Scientist: The target is a YgiT-type zinc finger protein from Paenibacillaceae. Its site spans several strands, a loop and neighbouring helical residues, and the binder is an antibody Fv.

Target: MAVMKVRCARCGENVVLQVKQYIVNNAIAWSEAYSCVNCGNEVVSDDWGDQTPNEVRKAILEQEGEWELVILKHGENKSRFLRKLRDALSLTLQKVSDLCKKIPGTLIAGTFQEMLLLKIRLALPDEDISINRVK

Starting design: VH: QVQLVQSGAEVKKPGASVKVSCKAFGYGANEGVVHWVRQAPGQGLEWVGWITMDDGKTNYAQKFQGRVTMTRDTSISTAYMELSRLRSDDTAVYYCARPGKYLTGLAIWGQGTMVTVSS VL: DIQMTQSPSSVSASVGDRVTIACRASESIEDDLNWYQQRPGKAPQLLIYAADHLESGVPSRFSGSGSGTDFTLTINSLQPEDFATYYCQQDDKAPLTFGGGTKLEIK

Predicted structure:
């Protein structure tokens, strides 16, 4: 869970927003919460979609670190792997084919939950795929 | 993505009043706090005050206390700043501005309203 | 009121240079410090918030640092479009106050 300084939506005073990503219904979601000591406003919300808001994602990366998805083998059926990767990343087959040239090695990096979702979607054997902290 | 659109330029005589409007468009238009910042020609930025869109509470810089009144109309997502007993050193561009949702700084600015006070 | 002292008031530099602009608060404002860029005839634009957080869409050659009372804006590899006036601003407590500005001219 990461924290961010933002403005209270009711009174405009500084508040500490608590944010985290999680996986629900095969998608990235995020939660936001704060309590304003000045006006008593209490905010709790959850949302999901194509992208976590940039500021929220940046805070999570800074405070929880960047994580890499390392793949040793793409499995028995390369065409099936490329299709799964294309669908998971919403890229062209040419672009995912270019990414596949990084295997064995780091395929992509991001937040832990982003890497976890991609690992779940690729469904490779556990010995062939791992999520490692970059720093 | 909130956008702020301000009313047009005004020319006033000393002693008059001016009321500048700031209409918000987009998600969250009636949320948060609207700030007013002015800039005299060739000068720096000066904070005038703010108003909460929810309940209309205000906070004014001491310099403007007693001369400025900020109001809002949530039915049209519009904030107002009225400055009374105008004098020549009130000549400035007046901006409305708001913080972004996930940050503290003023990320969203209106285009500015030139107010000229001259005899 | 918290006074913000900005230096230098102007600087002339060449494309590709590294430029630093300083901002000092009259009392501790923790990391409640923003930087704005203002081009002639335009509204200010937020560059940096919370002392060192880069606003979305702002080039990575801009960075901020500092906490407490002493803050710095740095522009690495100055570009022609960076010709503008730069303002620091504290938002720790009302009244919100701005530095006097730094005019950056490209040689």
């Amino acid at each position: 869970m990461a924290v961010m300084k933002v403005r209270c939506a009711r009174c405009g005073e500084n508040v500490v927003l608590q944010v985290k990503q999680y996986i629900v219904n095969n998608a990235i979601a995020w939660s936001e919460a704060y309590s304003c000591v000045n006006c008593g406003n209490e905010v709790v919300s959850d949302d999901w979609g194509d992208q976590t808001p940039n500021e929220v994602r940046k805070a999570i990366l800074e405070q929880e670190g960047e994580w890499e998805l390392v793949i040793l083998k793409h499995g028995e059926n390369k065409s099936r792997f490329l299709r799964k990767l294309r669908d998971a990343l919403s890229l062209t087959l040419q672009k995912v084919s270019d990414l596949c040239k990084k295997i064995p090695g780091t395929l992509i990096a991001g937040t832990f939950q982003e890497m976890l979702l991609l690992k779940i979607r690729l469904a490779l054997p556990d010995e062939d795929i791992s999520i490692n902290r970059v720093k | 993505q909130v956008q702020l659109v301000q009313s047009g330029a005004e020319v006033k005589k000393p002693g008059a009043s001016v009321k500048v409007s700031c209409k918000a468009f987009g998600y969250g238009a009636n949320e948060g706090v609207v700030h007013w910042v002015r800039q005299a020609p060739g000068q720096g930025l000066e904070w005038v005050g703010w108003i909460t869109m929810d309940d209309g509470k205000t906070n004014y810089a001491q310099k403007f206390q007693g001369r400025v009144t900020m109001t809002r109309d949530t039915s049209i997502s519009t904030a107002y700043m009225e400055l009374s007993r105008l004098r020549s050193d009130d000549t400035a561009v007046y901006y409305c501005a708001r913080p972004g949702k996930y940050l503290t700084g003023l990320a969203i600015w209106g285009q500015g309203t030139m107010v000229t006070v001259s005899s | 009121d918290i006074q913000m002292t900005q230096s230098p008031s102007s600087v002339s530099a060449s494309v590709g240079d590294r430029v630093t602009i300083a901002c000092r608060a009259s009392e501790s404002i923790e990391d409640d410090l923003n930087w704005y860029q203002q081009r002639p005839g335009k509204a200010p634009q937020l560059l940096i918030y919370a002392a060192d957080h880069l606003e979305s869409g702002v080039p990575s050659r801009f960075s901020g640092s500092g906490s407490g009372t002493d803050f710095t804006l740095t522009i690495n590899s100055l570009q022609p479009e960076d010709f503008a006036t730069y303002y620091c601003q504290q938002d720790d407590k009302a009244p919100l106050t701005f530095g006097g500005g730094t005019k950056l001219e490209i040689k």

Colleague: Every structure and binding effect we discuss is inferred by computation, not observed. Numbering runs sequentially along each chain.

Scientist: Characterise the binding outcome of VH Tyr102→Phe, in CDR-H3.

Colleague: Greatly impaired binding is predicted. The tyrosine nestles among target Met4, Leu17, Glu32, Pro53, Glu55 and Val56, hydrogen-bonding to Glu32. Phenylalanine gives no reliable pose, suggesting that the missing hydroxyl matters.

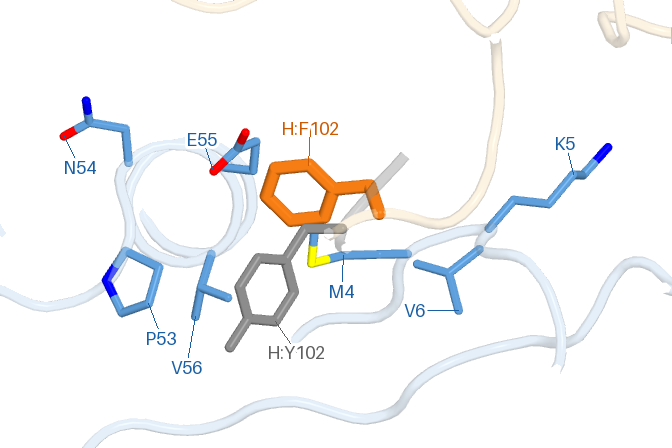
VH Tyr102→Phe is overlaid on the template's pose near target Met4, Pro53 and Val56, with the old side chain gray, the new orange and target residues blue. The close-ups each come from a single predicted structure, whose polar contacts are dashed; the description keeps to bonds found in a majority of the models.

Scientist: Is VH Tyr102→Lys with neighbouring VH Leu103→Tyr expected to increase affinity?

Colleague: No; a large decrease is expected. The leucine only grazes the target, so losing the tyrosine's extensive packing is the likelier cause, but there is no dependable pose to check.

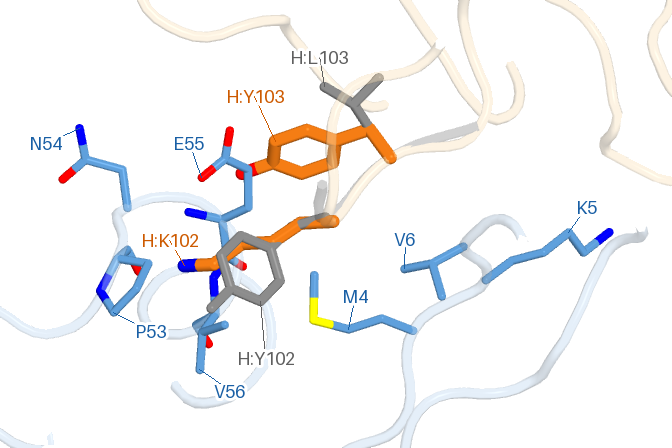
VH Tyr102→Lys and Leu103→Tyr are overlaid on the template's pose near target Met4, Val6 and Glu55.

Scientist: Assess whether VH Tyr102→Glu is likely to gain or lose affinity.

Colleague: It is likely to lose a great deal. Its placement is uncertain, but it would replace the ring with a negative charge near target Glu32 and Glu55.

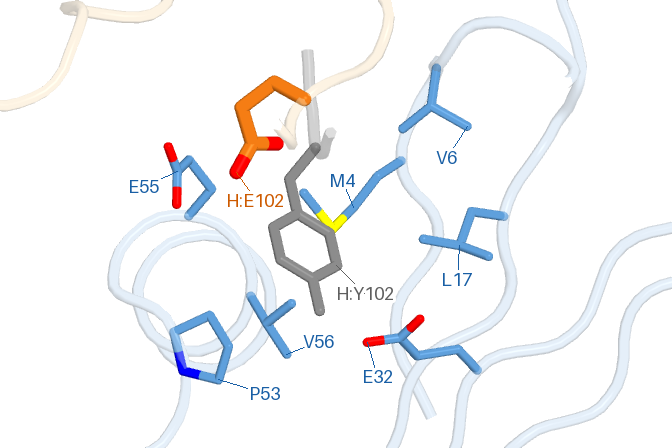
VH Tyr102→Glu is overlaid on the template's pose near target Leu17, Glu32 and Glu55.

Scientist: Claim: the VH Thr104→Trp variant, in CDR-H3, and the template bind about equally. True or false?

Colleague: False; it is predicted to bind far worse. Threonine lies against target Lys5 and Val6, with a backbone hydrogen bond to Arg7. Tryptophan yields no trustworthy pose and may be too bulky beside this strand.

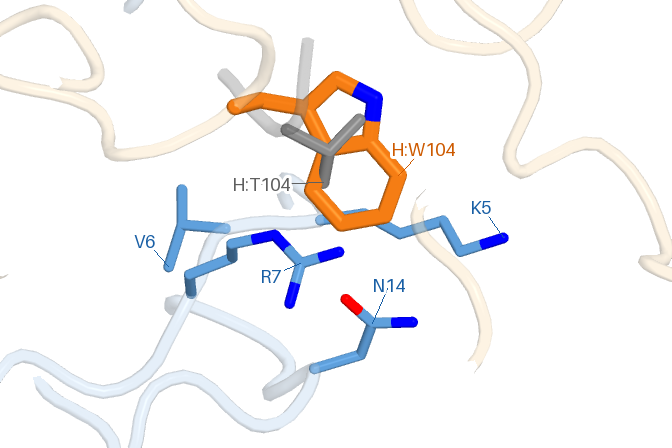
VH Thr104→Trp is shown with target Lys5, Val6 and Arg7.

Scientist: Characterise the outcome of VH Lys101→Arg with VH Leu103→Ile, both in CDR-H3.

Colleague: Much improved binding is predicted, making this the template. Both old residues only brush the target. Arginine now forms a salt bridge with target Glu32 and isoleucine rests against target Glu55, although VH Val33 leaves target Gly12. Either mutation could help by securing the loop around VH Tyr102.

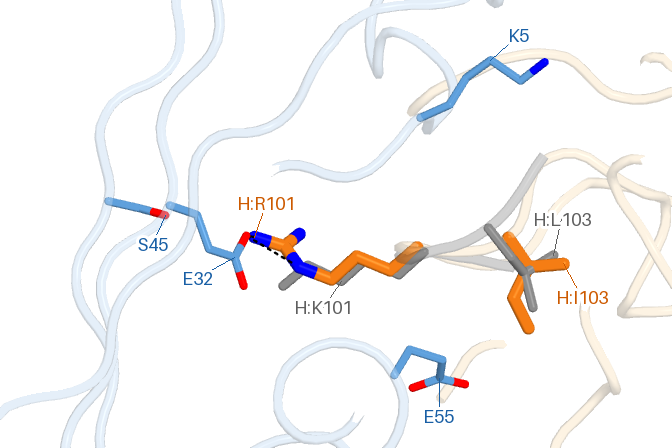
VH Lys101→Arg and Leu103→Ile are shown with target Glu32 and Glu55.

Scientist: Is VH Tyr102→Asn expected to increase affinity?

Colleague: No; a steep decrease is expected, with no reliable pose. Asparagine can hydrogen-bond, but is probably too small to fill the tyrosine's pocket while reaching target Glu32.

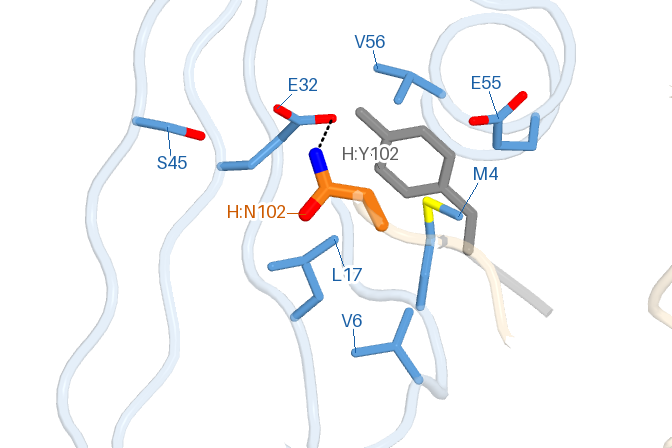
VH Tyr102→Asn is shown with target Met4, Leu17 and Glu32.

Scientist: Is VL Asp91→Tyr, in CDR-L3, likely to gain or lose affinity?

Colleague: A large loss is predicted. A salt bridge with target Arg7 gives way to packing and a backbone hydrogen bond. VH Val33 regains target Gly12 and VL Glu30 pairs with target Lys5, but these apparently cannot replace the charge.

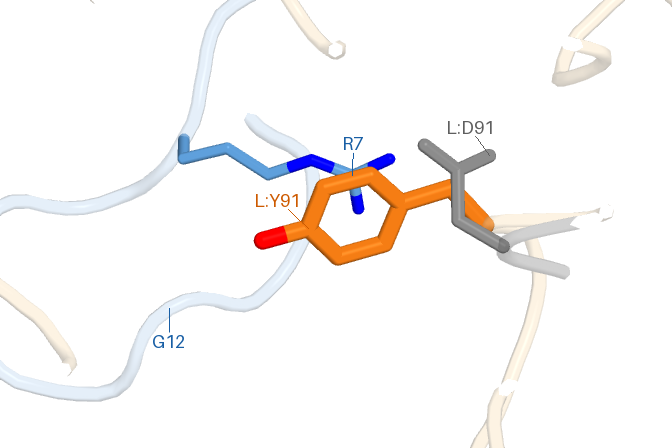
VL Asp91→Tyr is shown with target Arg7 and Gly12.

Scientist: Claim: VH Gly32→Arg in CDR-H1 with VL Asp32→Ser in CDR-L1 binds about as well as the template. True or false?

Colleague: True, as modelled, so the template stays. Arginine loses glycine's backbone hydrogen bond with target Ala9, and serine turns a salt bridge with target Lys5 into a hydrogen bond. Several contacts with target Arg7 go, perhaps offset by new ones from VH Trp50 and Thr52.

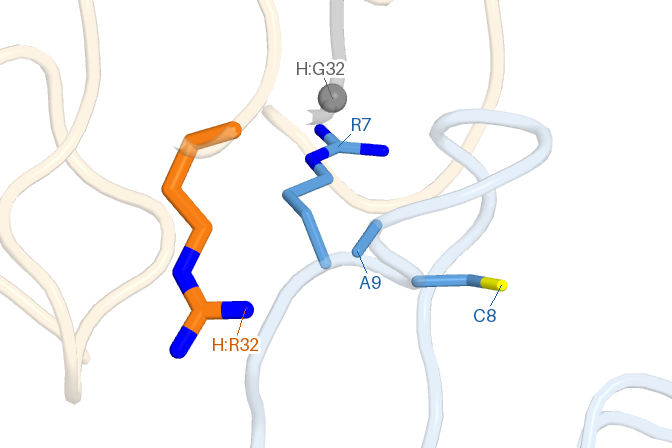
VH Gly32→Arg is shown with target Arg7, Cys8 and Ala9.

Scientist: Characterise the outcome of VH Glu31→Leu, in CDR-H1, with VL Asp32→Trp.

Colleague: Severely impaired binding is predicted. The template's glutamate touches target Ala9 and its aspartate pairs with target Lys5. The variant cannot be placed reliably. Since serine seems tolerable at VL 32, tryptophan's bulk or the leucine may be responsible.

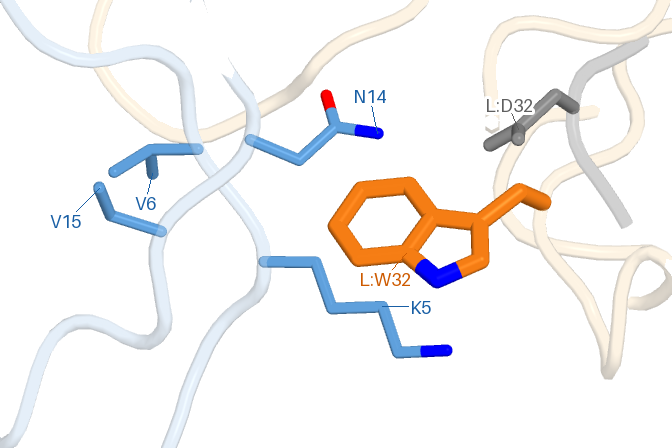
VL Asp32→Trp is shown with target Lys5, Val6 and Asn14.

Scientist: Is VH Glu31→Tyr with VH Thr52→Leu, the latter in CDR-H2, expected to increase affinity?

Colleague: No; a large decrease is expected. Tyrosine loses most of glutamate's contact with target Ala9, while leucine packs more than threonine against target Arg10 and Cys11. These shifts do not explain so large a drop.

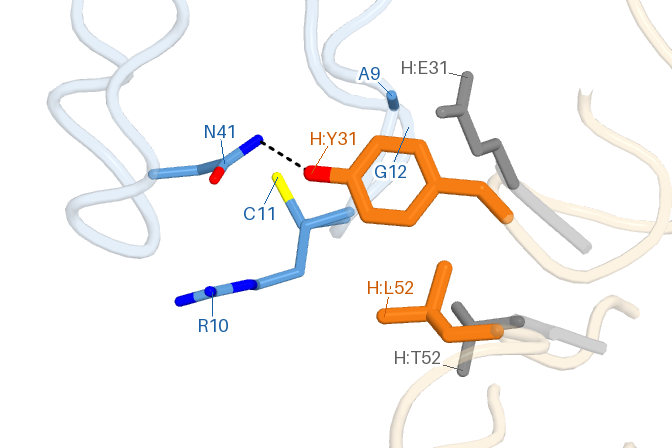
VH Glu31→Tyr and Thr52→Leu are shown with target Ala9, Arg10 and Cys11.

Scientist: Assess whether VH Thr104→Ala is likely to gain or lose affinity.

Colleague: A loss is predicted. The backbone hydrogen bond to target Arg7 survives, but packing against target Lys5 and Val6 disappears. Alanine seems too small where tryptophan seems too large.

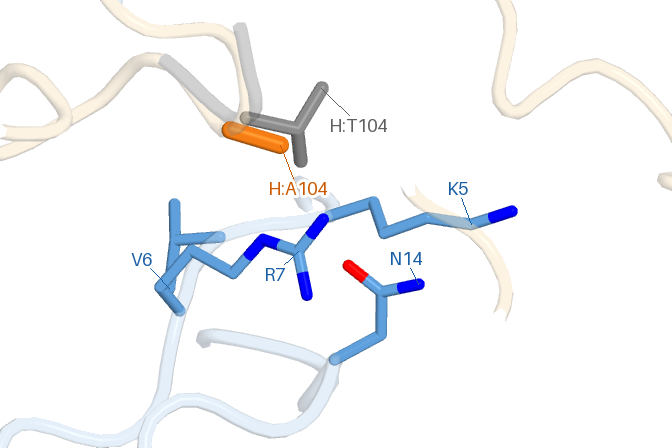
VH Thr104→Ala is shown with target Lys5, Val6 and Arg7.

Scientist: Claim: the VH Asp55→Ser variant, in CDR-H2, and the template bind about equally. True or false?

Colleague: False; it is predicted to bind better and becomes the template. Aspartate has no lasting contact, whereas serine hydrogen-bonds to the backbone of target Arg10. VH Trp50 also engages target Arg7, Cys11 and Gly12, though VH Gly32, Pro99 and Thr104 each lose a contact. A small, neutral hydroxyl may let CDR-H2 settle against the target's loop.

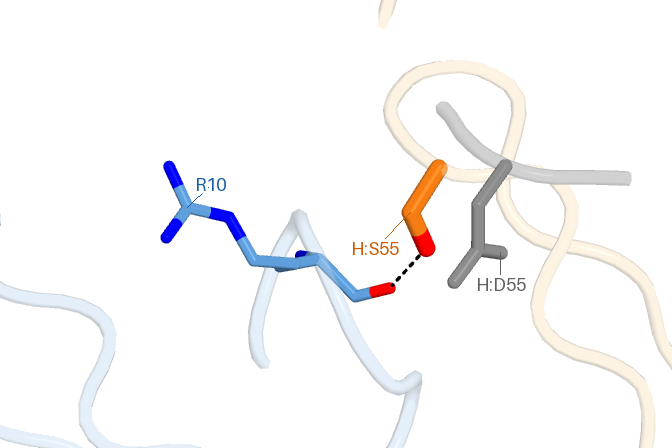
VH Asp55→Ser is shown with target Arg10.

Scientist: Characterise the outcome of VH Lys57→Tyr in CDR-H2 with VL His53→Lys in CDR-L2.

Colleague: Predicted binding is essentially unchanged, and the template stays. Tyrosine lies against target Cys11 as lysine does. At target Glu62, a salt bridge replaces histidine's hydrogen bond and packing, plausibly an even trade.

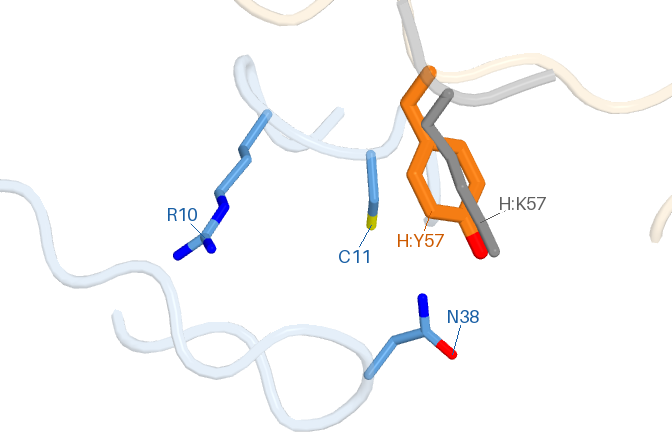
VH Lys57→Tyr is shown with target Arg10, Cys11 and Asn38.

Scientist: Is VH Ile103→His with VL Asp32→Ser expected to increase affinity?

Colleague: Yes, an increase is expected, and both are carried forward. Histidine, like isoleucine in this template, only skims the target. Serine hydrogen-bonds to target Lys5, which loses its salt bridges with VL Glu30, Asp31 and Asp32 and gains one with VL Asp91. That rearrangement may help, but neither mutation can be credited alone.

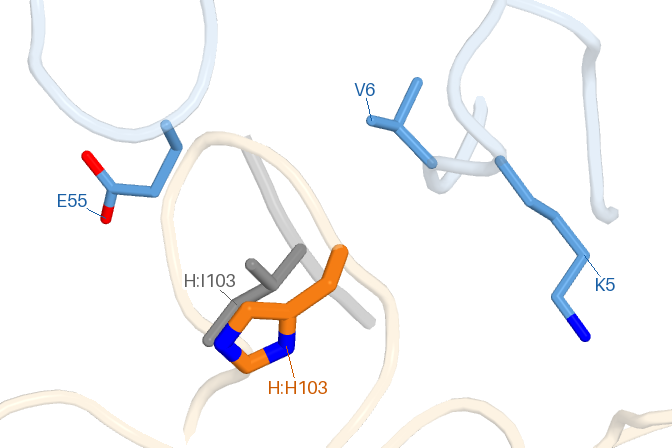
VH Ile103→His is shown with target Lys5, Val6 and Glu55.

Scientist: Is VH Thr52→Val with VL Asp91→Trp likely to gain or lose affinity?

Colleague: A large loss is predicted. Valine lacks threonine's hydrogen bond to the backbone of target Arg10, and tryptophan packs against target Lys5 and Asn14 without aspartate's salt bridge to that lysine. Either polar loss could be responsible.

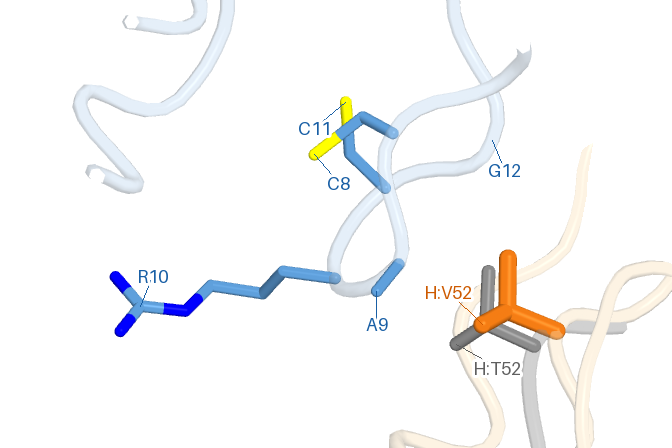
VH Thr52→Val is shown with target Ala9, Arg10 and Cys11.

Scientist: Which design is best overall?

Colleague: The one carrying VH Asp55→Ser, Lys101→Arg and Leu103→His with VL Asp32→Ser. It is predicted to bind far better than the start, with a confidently modelled interface.

Final design: VH: QVQLVQSGAEVKKPGASVKVSCKAFGYGANEGVVHWVRQAPGQGLEWVGWITMDSGKTNYAQKFQGRVTMTRDTSISTAYMELSRLRSDDTAVYYCARPGRYHTGLAIWGQGTMVTVSS VL: DIQMTQSPSSVSASVGDRVTIACRASESIEDSLNWYQQRPGKAPQLLIYAADHLESGVPSRFSGSGSGTDFTLTINSLQPEDFATYYCQQDDKAPLTFGGGTKLEIK

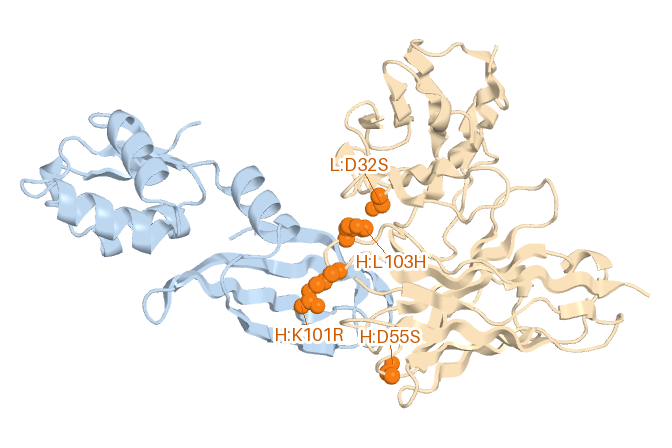
The final complex shows the target in pale blue, the binder in pale orange and side chains differing from the start as orange spheres.

Scientist: What does this target want from a binder?

Colleague: The predictions favor VH Tyr102 as the anchor, with both ring and hydroxyl, and VH Arg101 pairing with target Glu32. Along the target's strand, they favor mid-sized VH Thr104 and acidic VL Asp91 near target Lys5 and Arg7. At the target's loop, they favor small hydroxyl side chains at VH 52 and 55 bonding to the backbone, with VH Trp50 packing alongside. They disfavor replacing VH Tyr102, shrinking or greatly enlarging VH Thr104, and aromatics at VL 91. Replacing VH Glu31 also looks risky, though that evidence comes only from paired mutations.